Fitting a nanobody to the helices of DsrE

How does a binder cover a surface that is oily in some places and charged in others? The site on the sulfur reduction protein DsrE, from an unclassified Candidatus Heimdallarchaeota archaeon, is mostly helical. Leucines and a phenylalanine lie among acidic residues and a histidine, with a short loop alongside. Burying the oily groups is favorable, but polar groups that lose their water need new partners.

The target sequence is: MPQKILIMVTFGEDYPDRYEPPLHLATLSATLDTEVQMVYTMQGGLLLKKGTAQRVIAGVGKQPYIELVREVKEFGVKVYVCSPTLERYGLTKDDFIDEVDDIVGGMYAVTEALDADLVFTF

The starting binder, a nanobody, is: QVQLVESGGGLVQPGGSLRLSCVDSRSIKDADLMNWYRQAPGKERELVAALAAGGSTKYADSVKGRFTISRDNAKNTVYLQMRDLKPEDTAVYYCNLRPYDPFGRRPWGQGTQVTVSS

Modelled complex:
């Protein structure tokens, strides 16, 4: 069975210096024939909202966050948002960009972390 | 200013070979990930091949066994060796380098055209 890597993203749009490193690590991980999942939780889920993902940019000359996510998904990386984010902010699945594969709960995060060979948290 | 130039494209018959080159003013030995993408008319850009600094690679299923990504640090060049070319490989090919800090620049460069036809 391929090794599994889980990447947790907790920061929101106010931390542009953090946008790229988790995504870059996801793409590097994918070159190692691993199963790579990203779970956006806390403020991180808000990065993947429609409108927000198209608007936020890490710096001058950079691409909108949605374009970075699209590139990461071309490497086969799965992208999820944690359901407490939806509850806290009154959101539904339709509020997130199409690049989000699914909404997942806390038990999914625990189960996948227990099964992962490596967990990164940002 | 970083300048990234793709070359080596051309018109070839099915079954033919081409080697694409990607030259960058930056030292490629410091890049974490070196990628080739392609975009055919009317289609979205797709990843073709990736080479990580540690030597690991990833290929699109449609090109596995036919394309090989490599680098020559002395010439500061990333290559895409394409063999057994097919009409569906017709596209503009683009490369990018991803140092520790990013997903490349916008807009994409001019790329290099590969046309496979009888």
């Amino acid at each position: 069975m391929p090794q599994k890597i889980l990447i947790m993203v907790t920061f929101g749009e106010d931390y542009p210096d953090r946008y790229e490193p988790p995504l870059h690590l996801a793409t590097l991980s994918a070159t190692l024939d691993t199963e790579v999942q990203m779970v956006y939780t806390m403020q991180g889920g808000l990065l993947l909202k429609k409108g927000t993902a198209q608007r936020v940019i890490a710096g001058v000359g950079k691409q909108p966050y949605i374009e970075l996510v699209r590139e990461v998904k071309e490497f086969g990386v799965k992208v999820y948002v944690c359901s407490p984010t939806l509850e806290r902010y009154g959101l539904t699945k339709d509020d997130f960009i199409d690049e989000v594969d699914d909404i997942v709960g806390g038990m999914y995060a625990v189960t996948e972390a227990l099964d992962a060979d490596l967990v990164f948290t940002f | 200013q970083v300048q990234l130039v793709e070359s080596g494209g051309g018109l070839v018959q099915p079954g033919g070979s081409l080697r694409l080159s990607c030259v960058d003013s930056r030292s490629i030995k410091d890049a974490d990930l070196m990628n080739w993408y392609r975009q055919a008319p009317g289609k979205e850009r797709e990843l073709v091949a990736a080479l990580a600094a540690g030597g690991s690679t990833k290929y699109a299923d449609s090109v596995k066994g036919r394309f090989t990504i490599s680098r020559d640090n002395a010439k500061n060049t990333v290559y895409l060796q394409m063999r057994d070319l097919k009409p569906e490989d017709t596209a503009v090919y683009y490369c990018n380098l991803r140092p520790y800090d990013p997903f490349g620049r916008r807009p994409w460069g001019q790329g290099t055209q590969v046309t496979v036809s009888s």

All structures and outcomes here are computed, so every statement about binding is a prediction rather than a measurement. Residues are numbered sequentially along each chain, without an antibody numbering scheme. Substitutions are always in the binder, and each mutant is compared with the baseline, the best design so far.

What happens on changing arginine 98 to isoleucine in the CDR3 loop? Result: the prediction is essentially unchanged. Arg98 lies against the target's His24, hydrogen-bonds to Thr27 and forms a salt bridge with Glu71, whereas isoleucine only grazes His24 and Glu71. New contacts elsewhere, including binder Leu33 against target Thr27, may offset the loss. The baseline stays.

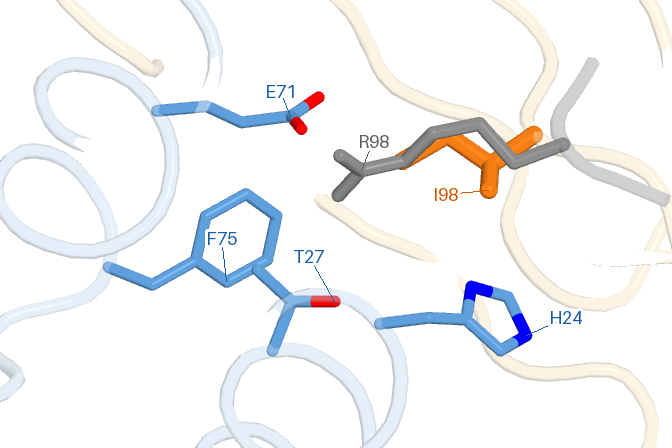
Arginine 98 to isoleucine near target His24, Thr27, Glu71 and Phe75, with the old side chain gray, the new one orange and the target's residues blue. Only one of the repeated predictions is pictured each time, with dashes for its possible hydrogen bonds; the text goes by what most predictions agree on, which may be fewer bonds.

And arginine 98 to lysine? Result: this mutant ranks level with the baseline and is not kept. Lysine retains the positive charge, the bridge to the target's Glu71 and the contact with His24. The hydrogen bond to Thr27 disappears, apparently at little cost.

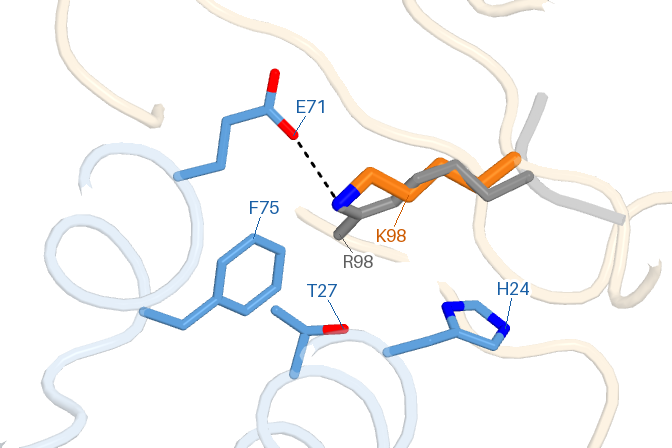
Arginine 98 to lysine, with target His24, Thr27, Glu71 and Phe75.

What does asparagine 35 to glutamate do in CDR1? Result: it is predicted to be harmful and is dropped. Asn35 sits at the fringe of the target's Phe75. The mutant cannot be placed reliably on the target, so its contacts are unknown, but a negative charge beside an aromatic ring and near acidic residues is plausibly costly.

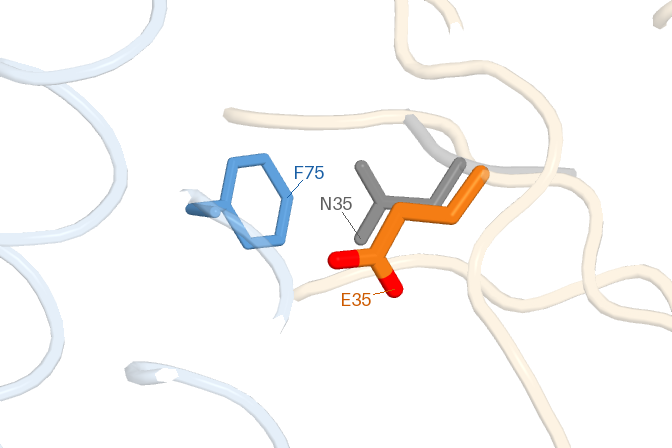
Asparagine 35 to glutamate, with target Phe75.

How does proline 102 to arginine fare in CDR3? Result: it is predicted to be harmless, with no gain to carry forward. Pro102 only brushes the target's Glu20 and Lys62, and arginine finds no lasting partner. In this pose there seems to be little at the position to lose.

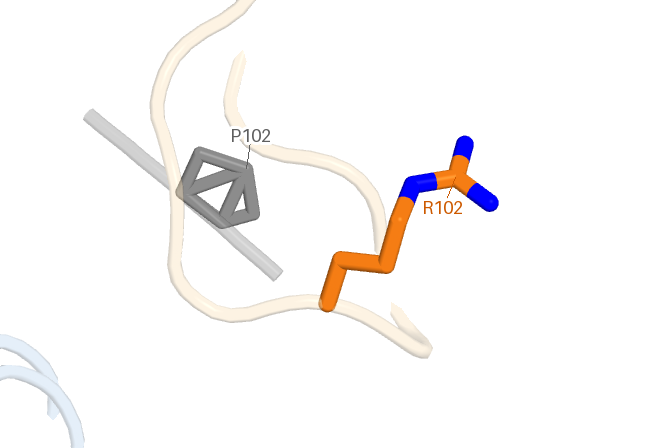
Proline 102 to arginine, with the old binder laid onto the new pose.

What about its neighbor, aspartate 101 to threonine? Result: the ranking hardly moves, and the baseline stands. Neither side chain holds a contact with the target. Nearby, binder Arg105 gains a salt bridge to target Glu20 while binder Phe103 loses touch with that glutamate, so the loop seems to trade one interaction for another.

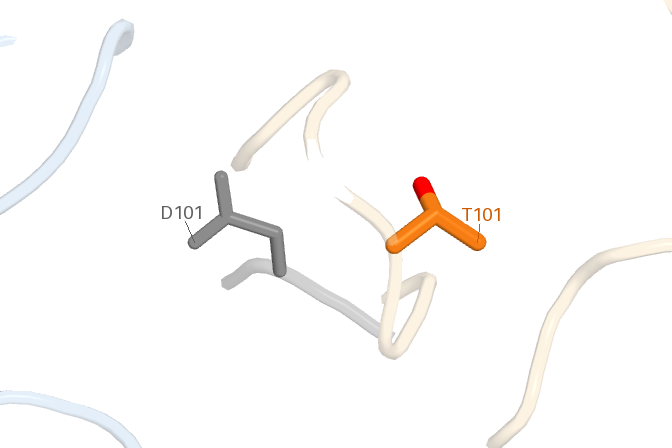
Aspartate 101 to threonine, with the old binder laid onto the new pose.

What comes of combining asparagine 35 to tryptophan, alanine 50 to valine, serine 56 to lysine and phenylalanine 103 to tryptophan? Result: the mutant comes out behind in the prediction and is set aside. In the baseline, Asn35 and CDR2's Ala50 sit by the target's Phe75, Ser56 hydrogen-bonds to Thr31, and Phe103 nestles among residues including Leu23, Leu68 and Val72. Every replacement is larger, so crowding is possible, but the pose is too uncertain to single one out.

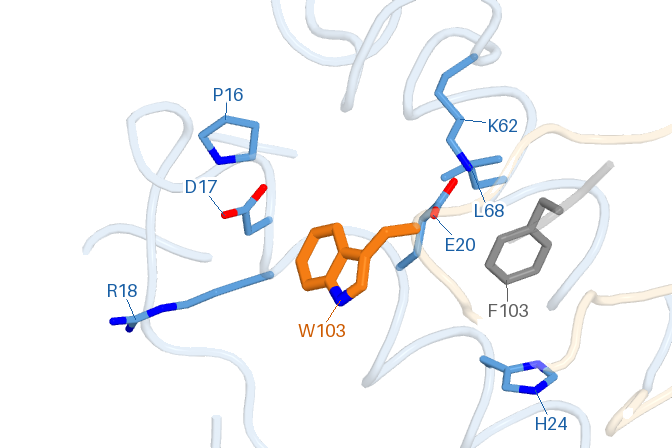
Phenylalanine 103 to tryptophan, laid onto the earlier design's pose, with target residues including Asp17, Glu20, His24 and Leu68.

How about asparagine 35 to aspartate, arginine 105 to threonine and arginine 106 to tyrosine? Result: these are predicted to destabilize the complex greatly, and none is kept. The CDR3 arginines lie along the target's loop, Arg105 just reaching Gly61 and Arg106 resting on Gln63. No dependable pose emerges. Removing positive charge while adding an acid may suit this acidic site poorly, though the effects cannot be separated.

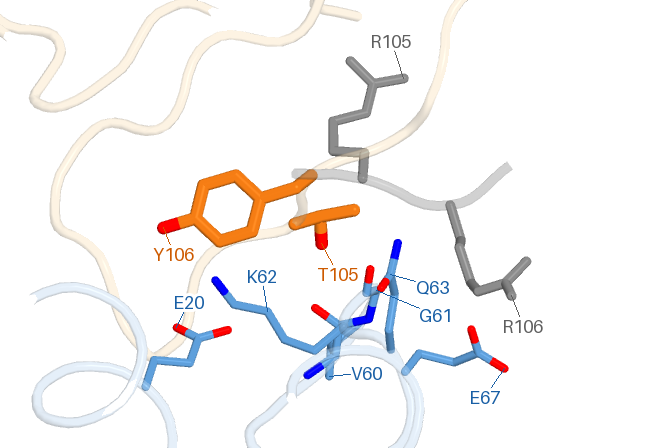
Arginine 106 to tyrosine and arginine 105 to threonine, laid onto the earlier design's pose, with target residues including Gly61, Lys62 and Gln63.

What is the effect of tyrosine 100 to arginine in CDR3? Result: the prediction is neutral, leaving the baseline in place. Tyr100 has no consistent target contact, and arginine only skims the target's His24. Added positive charge seems to earn little without a partner.

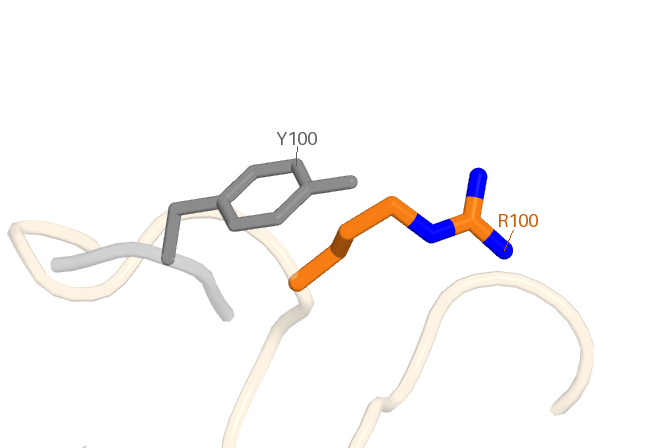
A close view of tyrosine 100 to arginine.

What follows from alanine 50 to proline, asparagine 96 to tyrosine and tyrosine 100 to threonine? Result: the combination ranks worse and is discarded. Of these residues, only Ala50 holds a target contact, with Phe75. Proline could distort the backbone there, or tyrosine could crowd the base of CDR3, but without a trustworthy pose these remain guesses.

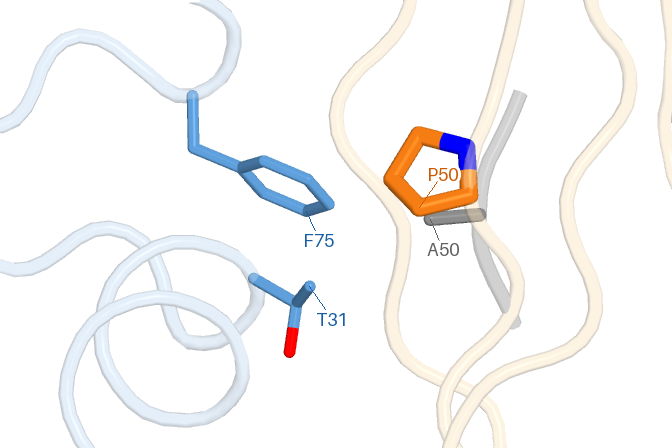
Alanine 50 to proline, with target Thr31 and Phe75.

What happens with aspartate 101 to serine, phenylalanine 103 to tyrosine and arginine 105 to methionine, all in CDR3? Result: the mutant comes out ahead in the prediction and becomes the baseline. Phe103 lay between the target's helices, against residues such as His24, Leu68 and Val72. Tyr103 instead rests on Asp17 and Pro21, hydrogen-bonds to the backbone of Asp17, and uses its own backbone to bond with Lys62.

Met105 settles against the target's Gly61 and Lys62, where arginine hardly reached, and Ser101 lightly touches His24. Tyrosine's hydroxyl may anchor the ring in its new place, and methionine avoids setting a positive charge beside a lysine, but the credit belongs to the group.

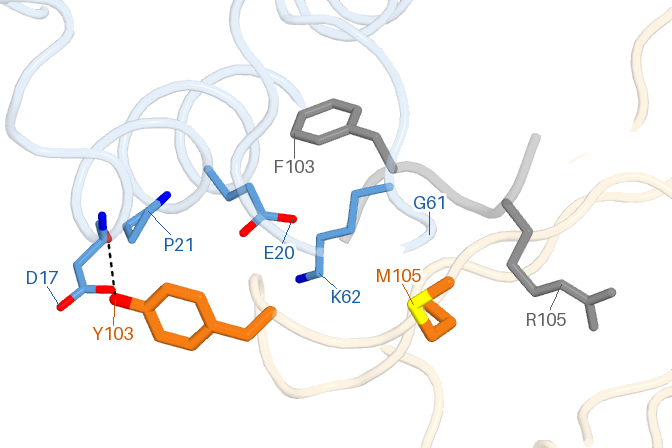
Phenylalanine 103 to tyrosine and arginine 105 to methionine, with the old binder laid onto the new pose and target Asp17, Glu20, Pro21, Gly61 and Lys62.

How does arginine 98 to isoleucine behave on this baseline? Result: the two designs rank about equally, so arginine stays. Its salt bridge to the target's Glu71 and its packing with His24 and Thr27 give way to glancing contacts. The bridge may be worth little more than the cost of stripping water from its charges.

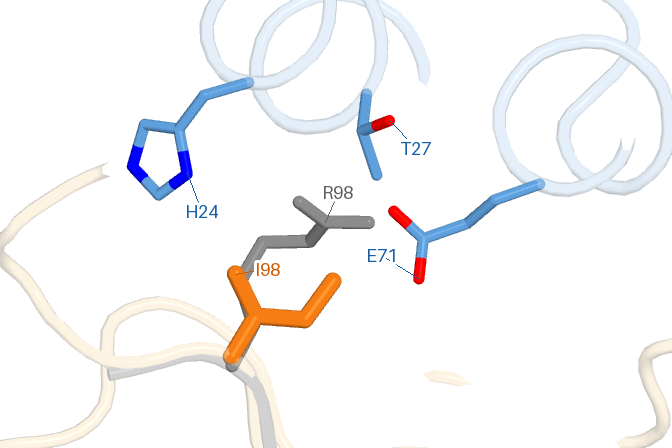
Arginine 98 to isoleucine, with target His24, Thr27 and Glu71.

What does glycine 104 to alanine do in CDR3? Result: it is predicted to stabilize the complex and is carried forward. Gly104 just brushes the target's Lys62, and alanine makes no lasting contact. Binder Ser56 also loses a hydrogen bond to the backbone of target Thr31. Alanine might stiffen the loop, but the contacts do not explain the gain.

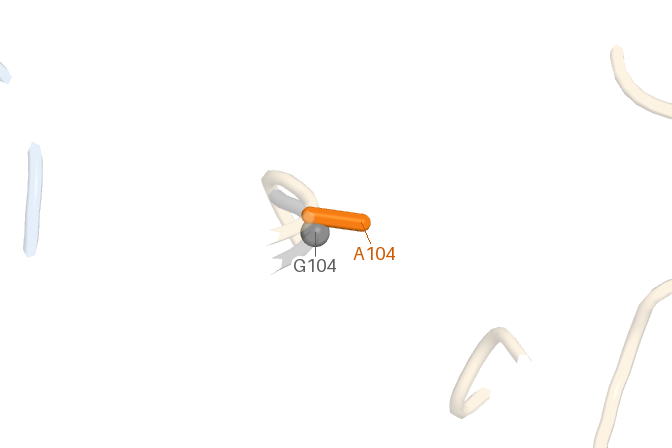
A close view of glycine 104 to alanine.

What about alanine 53 to glycine, arginine 98 to isoleucine, tyrosine 100 to aspartate and alanine 104 back to glycine? Result: this set ranks better and becomes the baseline. Ile98 gives up arginine's polar bonds but now lies against the target's Glu71 and Phe75, a natural neighbor for an oily side chain. Position 53, in CDR2, and position 104 make no persistent target contact before or after.

The target's His24 changes partners. It loses its hydrogen bonds with binder Asp32 and Arg98, and gains bonds with Arg106 and the backbones of Pro99 and Asp100, whereas Tyr100 only grazed it. Since isoleucine alone was neutral earlier, the gain probably depends on the accompanying changes.

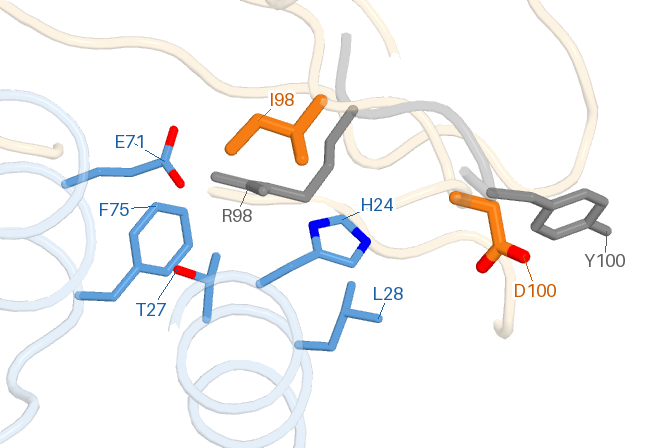
Arginine 98 to isoleucine and tyrosine 100 to aspartate, with target His24, Thr27, Leu28, Glu71 and Phe75.

What happens on changing tyrosine 103 to arginine? Result: the mutant falls far behind in the prediction and is dropped. Arginine keeps a hydrogen bond to the backbone of the target's Asp17 and adds a salt bridge to Glu20, but the packing with Pro21 and the backbone bond to Lys62 vanish. A flat ring against proline seems to be worth more here than a charge pair.

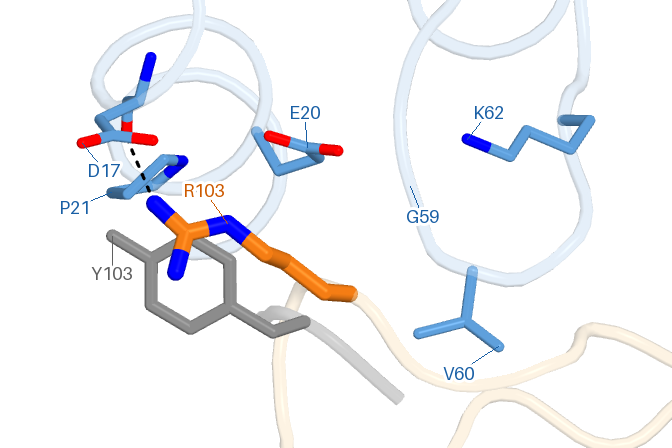
Tyrosine 103 to arginine, with target residues including Asp17, Glu20, Pro21 and Lys62.

How does proline 102 to arginine fare in the present loop? Result: it is predicted to be very harmful, and proline stays. Pro102 now fits against the target's Glu20, Pro21 and His24. Arginine contacts and hydrogen-bonds to His24, but the pose shifts, and binder Ile98 leaves target Glu71 and Phe75. The same substitution was harmless when proline was peripheral, which suggests its value comes from this closer fit.

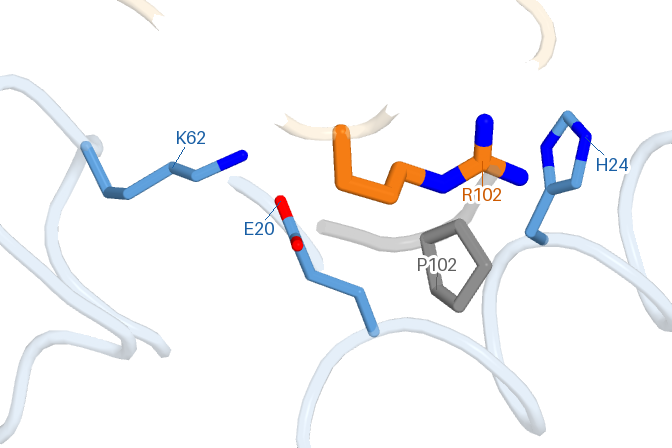
Proline 102 to arginine, with the old binder laid onto the new pose and target Glu20, His24 and Lys62.

What comes of threonine 57 to valine, lysine 58 to valine, serine 101 to arginine and arginine 106 to proline? Result: the mutant ranks far worse and is not kept. In the baseline, CDR2's Lys58 leans on the target's Phe75, while Thr57 and Ser101 make only faint contacts. Arg106 bonds to His24, lies along Leu68 and pairs with Glu71. Proline cannot supply those polar bonds, making it a likely contributor, but no reliable pose emerges and the substitutions are not isolated.

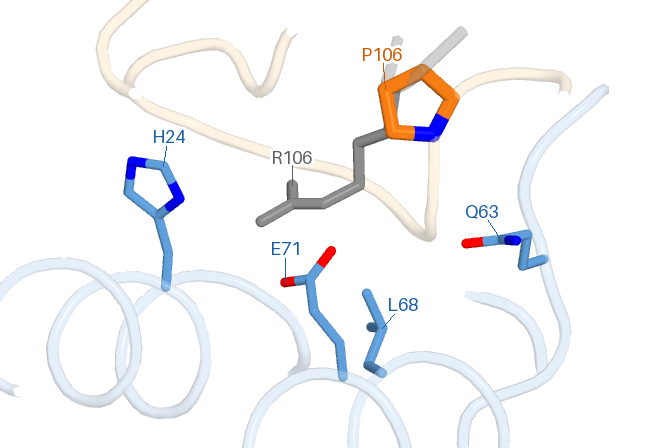
Arginine 106 to proline, laid onto the earlier design's pose, with target His24, Gln63, Leu68 and Glu71.

And serine 56 to tyrosine, proline 102 to tryptophan and tyrosine 103 to phenylalanine? Result: together they are predicted to destabilize the complex severely, and the baseline holds. Tyr56 reaches the target's Leu32 but gives up the bond to Thr31's backbone. Trp102 touches Pro21 and Leu25 and bonds to His24, while binder Pro99 loses its own bond to that histidine. Phe103 stays on Pro21 but, lacking a hydroxyl, drops the bond to Asp17. The extra aromatic surface apparently fails to repay the lost hydrogen bonds.

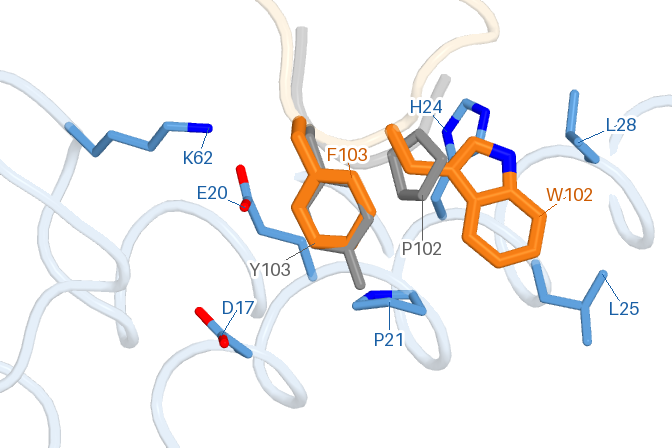
Proline 102 to tryptophan and tyrosine 103 to phenylalanine, with target residues including Asp17, Pro21, His24 and Leu25.

The best design overall carries Gly53, Ile98, Asp100, Ser101, Tyr103 and Met105. It ranks far better than the start, with a confidently predicted interface.

Its sequence is: QVQLVESGGGLVQPGGSLRLSCVDSRSIKDADLMNWYRQAPGKERELVAALAGGGSTKYADSVKGRFTISRDNAKNTVYLQMRDLKPEDTAVYYCNLIPDSPYGMRPWGQGTQVTVSS

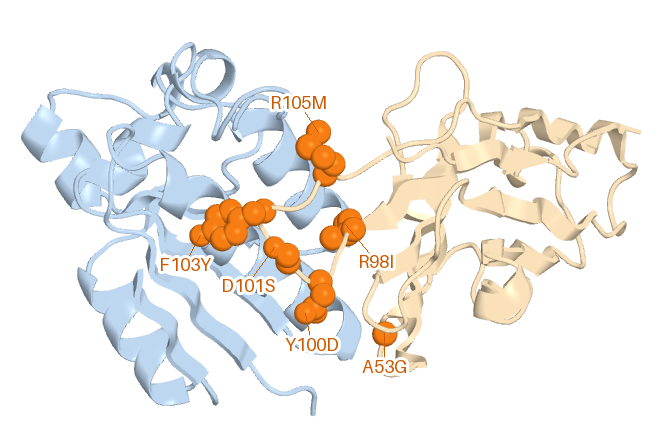
The final complex, with the target pale blue, the binder pale orange and side chains that differ from the start as orange spheres.

The predictions favor a binder that covers the target's Phe75 with nonpolar surface, here from Leu33, Leu47, Ala50, Ile98 and the stem of Lys58. They favor hydrogen bonds around His24, supplied by Arg106 and the backbone at positions 99 and 100. Near the target's Pro21, they prefer a compact proline at 102 and a tyrosine at 103 that can bond to Asp17's backbone. Binder Arg106 and Arg45 pair with target Glu71 and Glu74, and a small serine at 56 reaches Thr31's backbone.

The predictions argue against glutamate at 35, arginine at 102 or 103 once the loop is seated, and combinations that add bulk at the expense of hydrogen bonds. Although the site is acidic, positive charge appears useful only where it preserves the fit.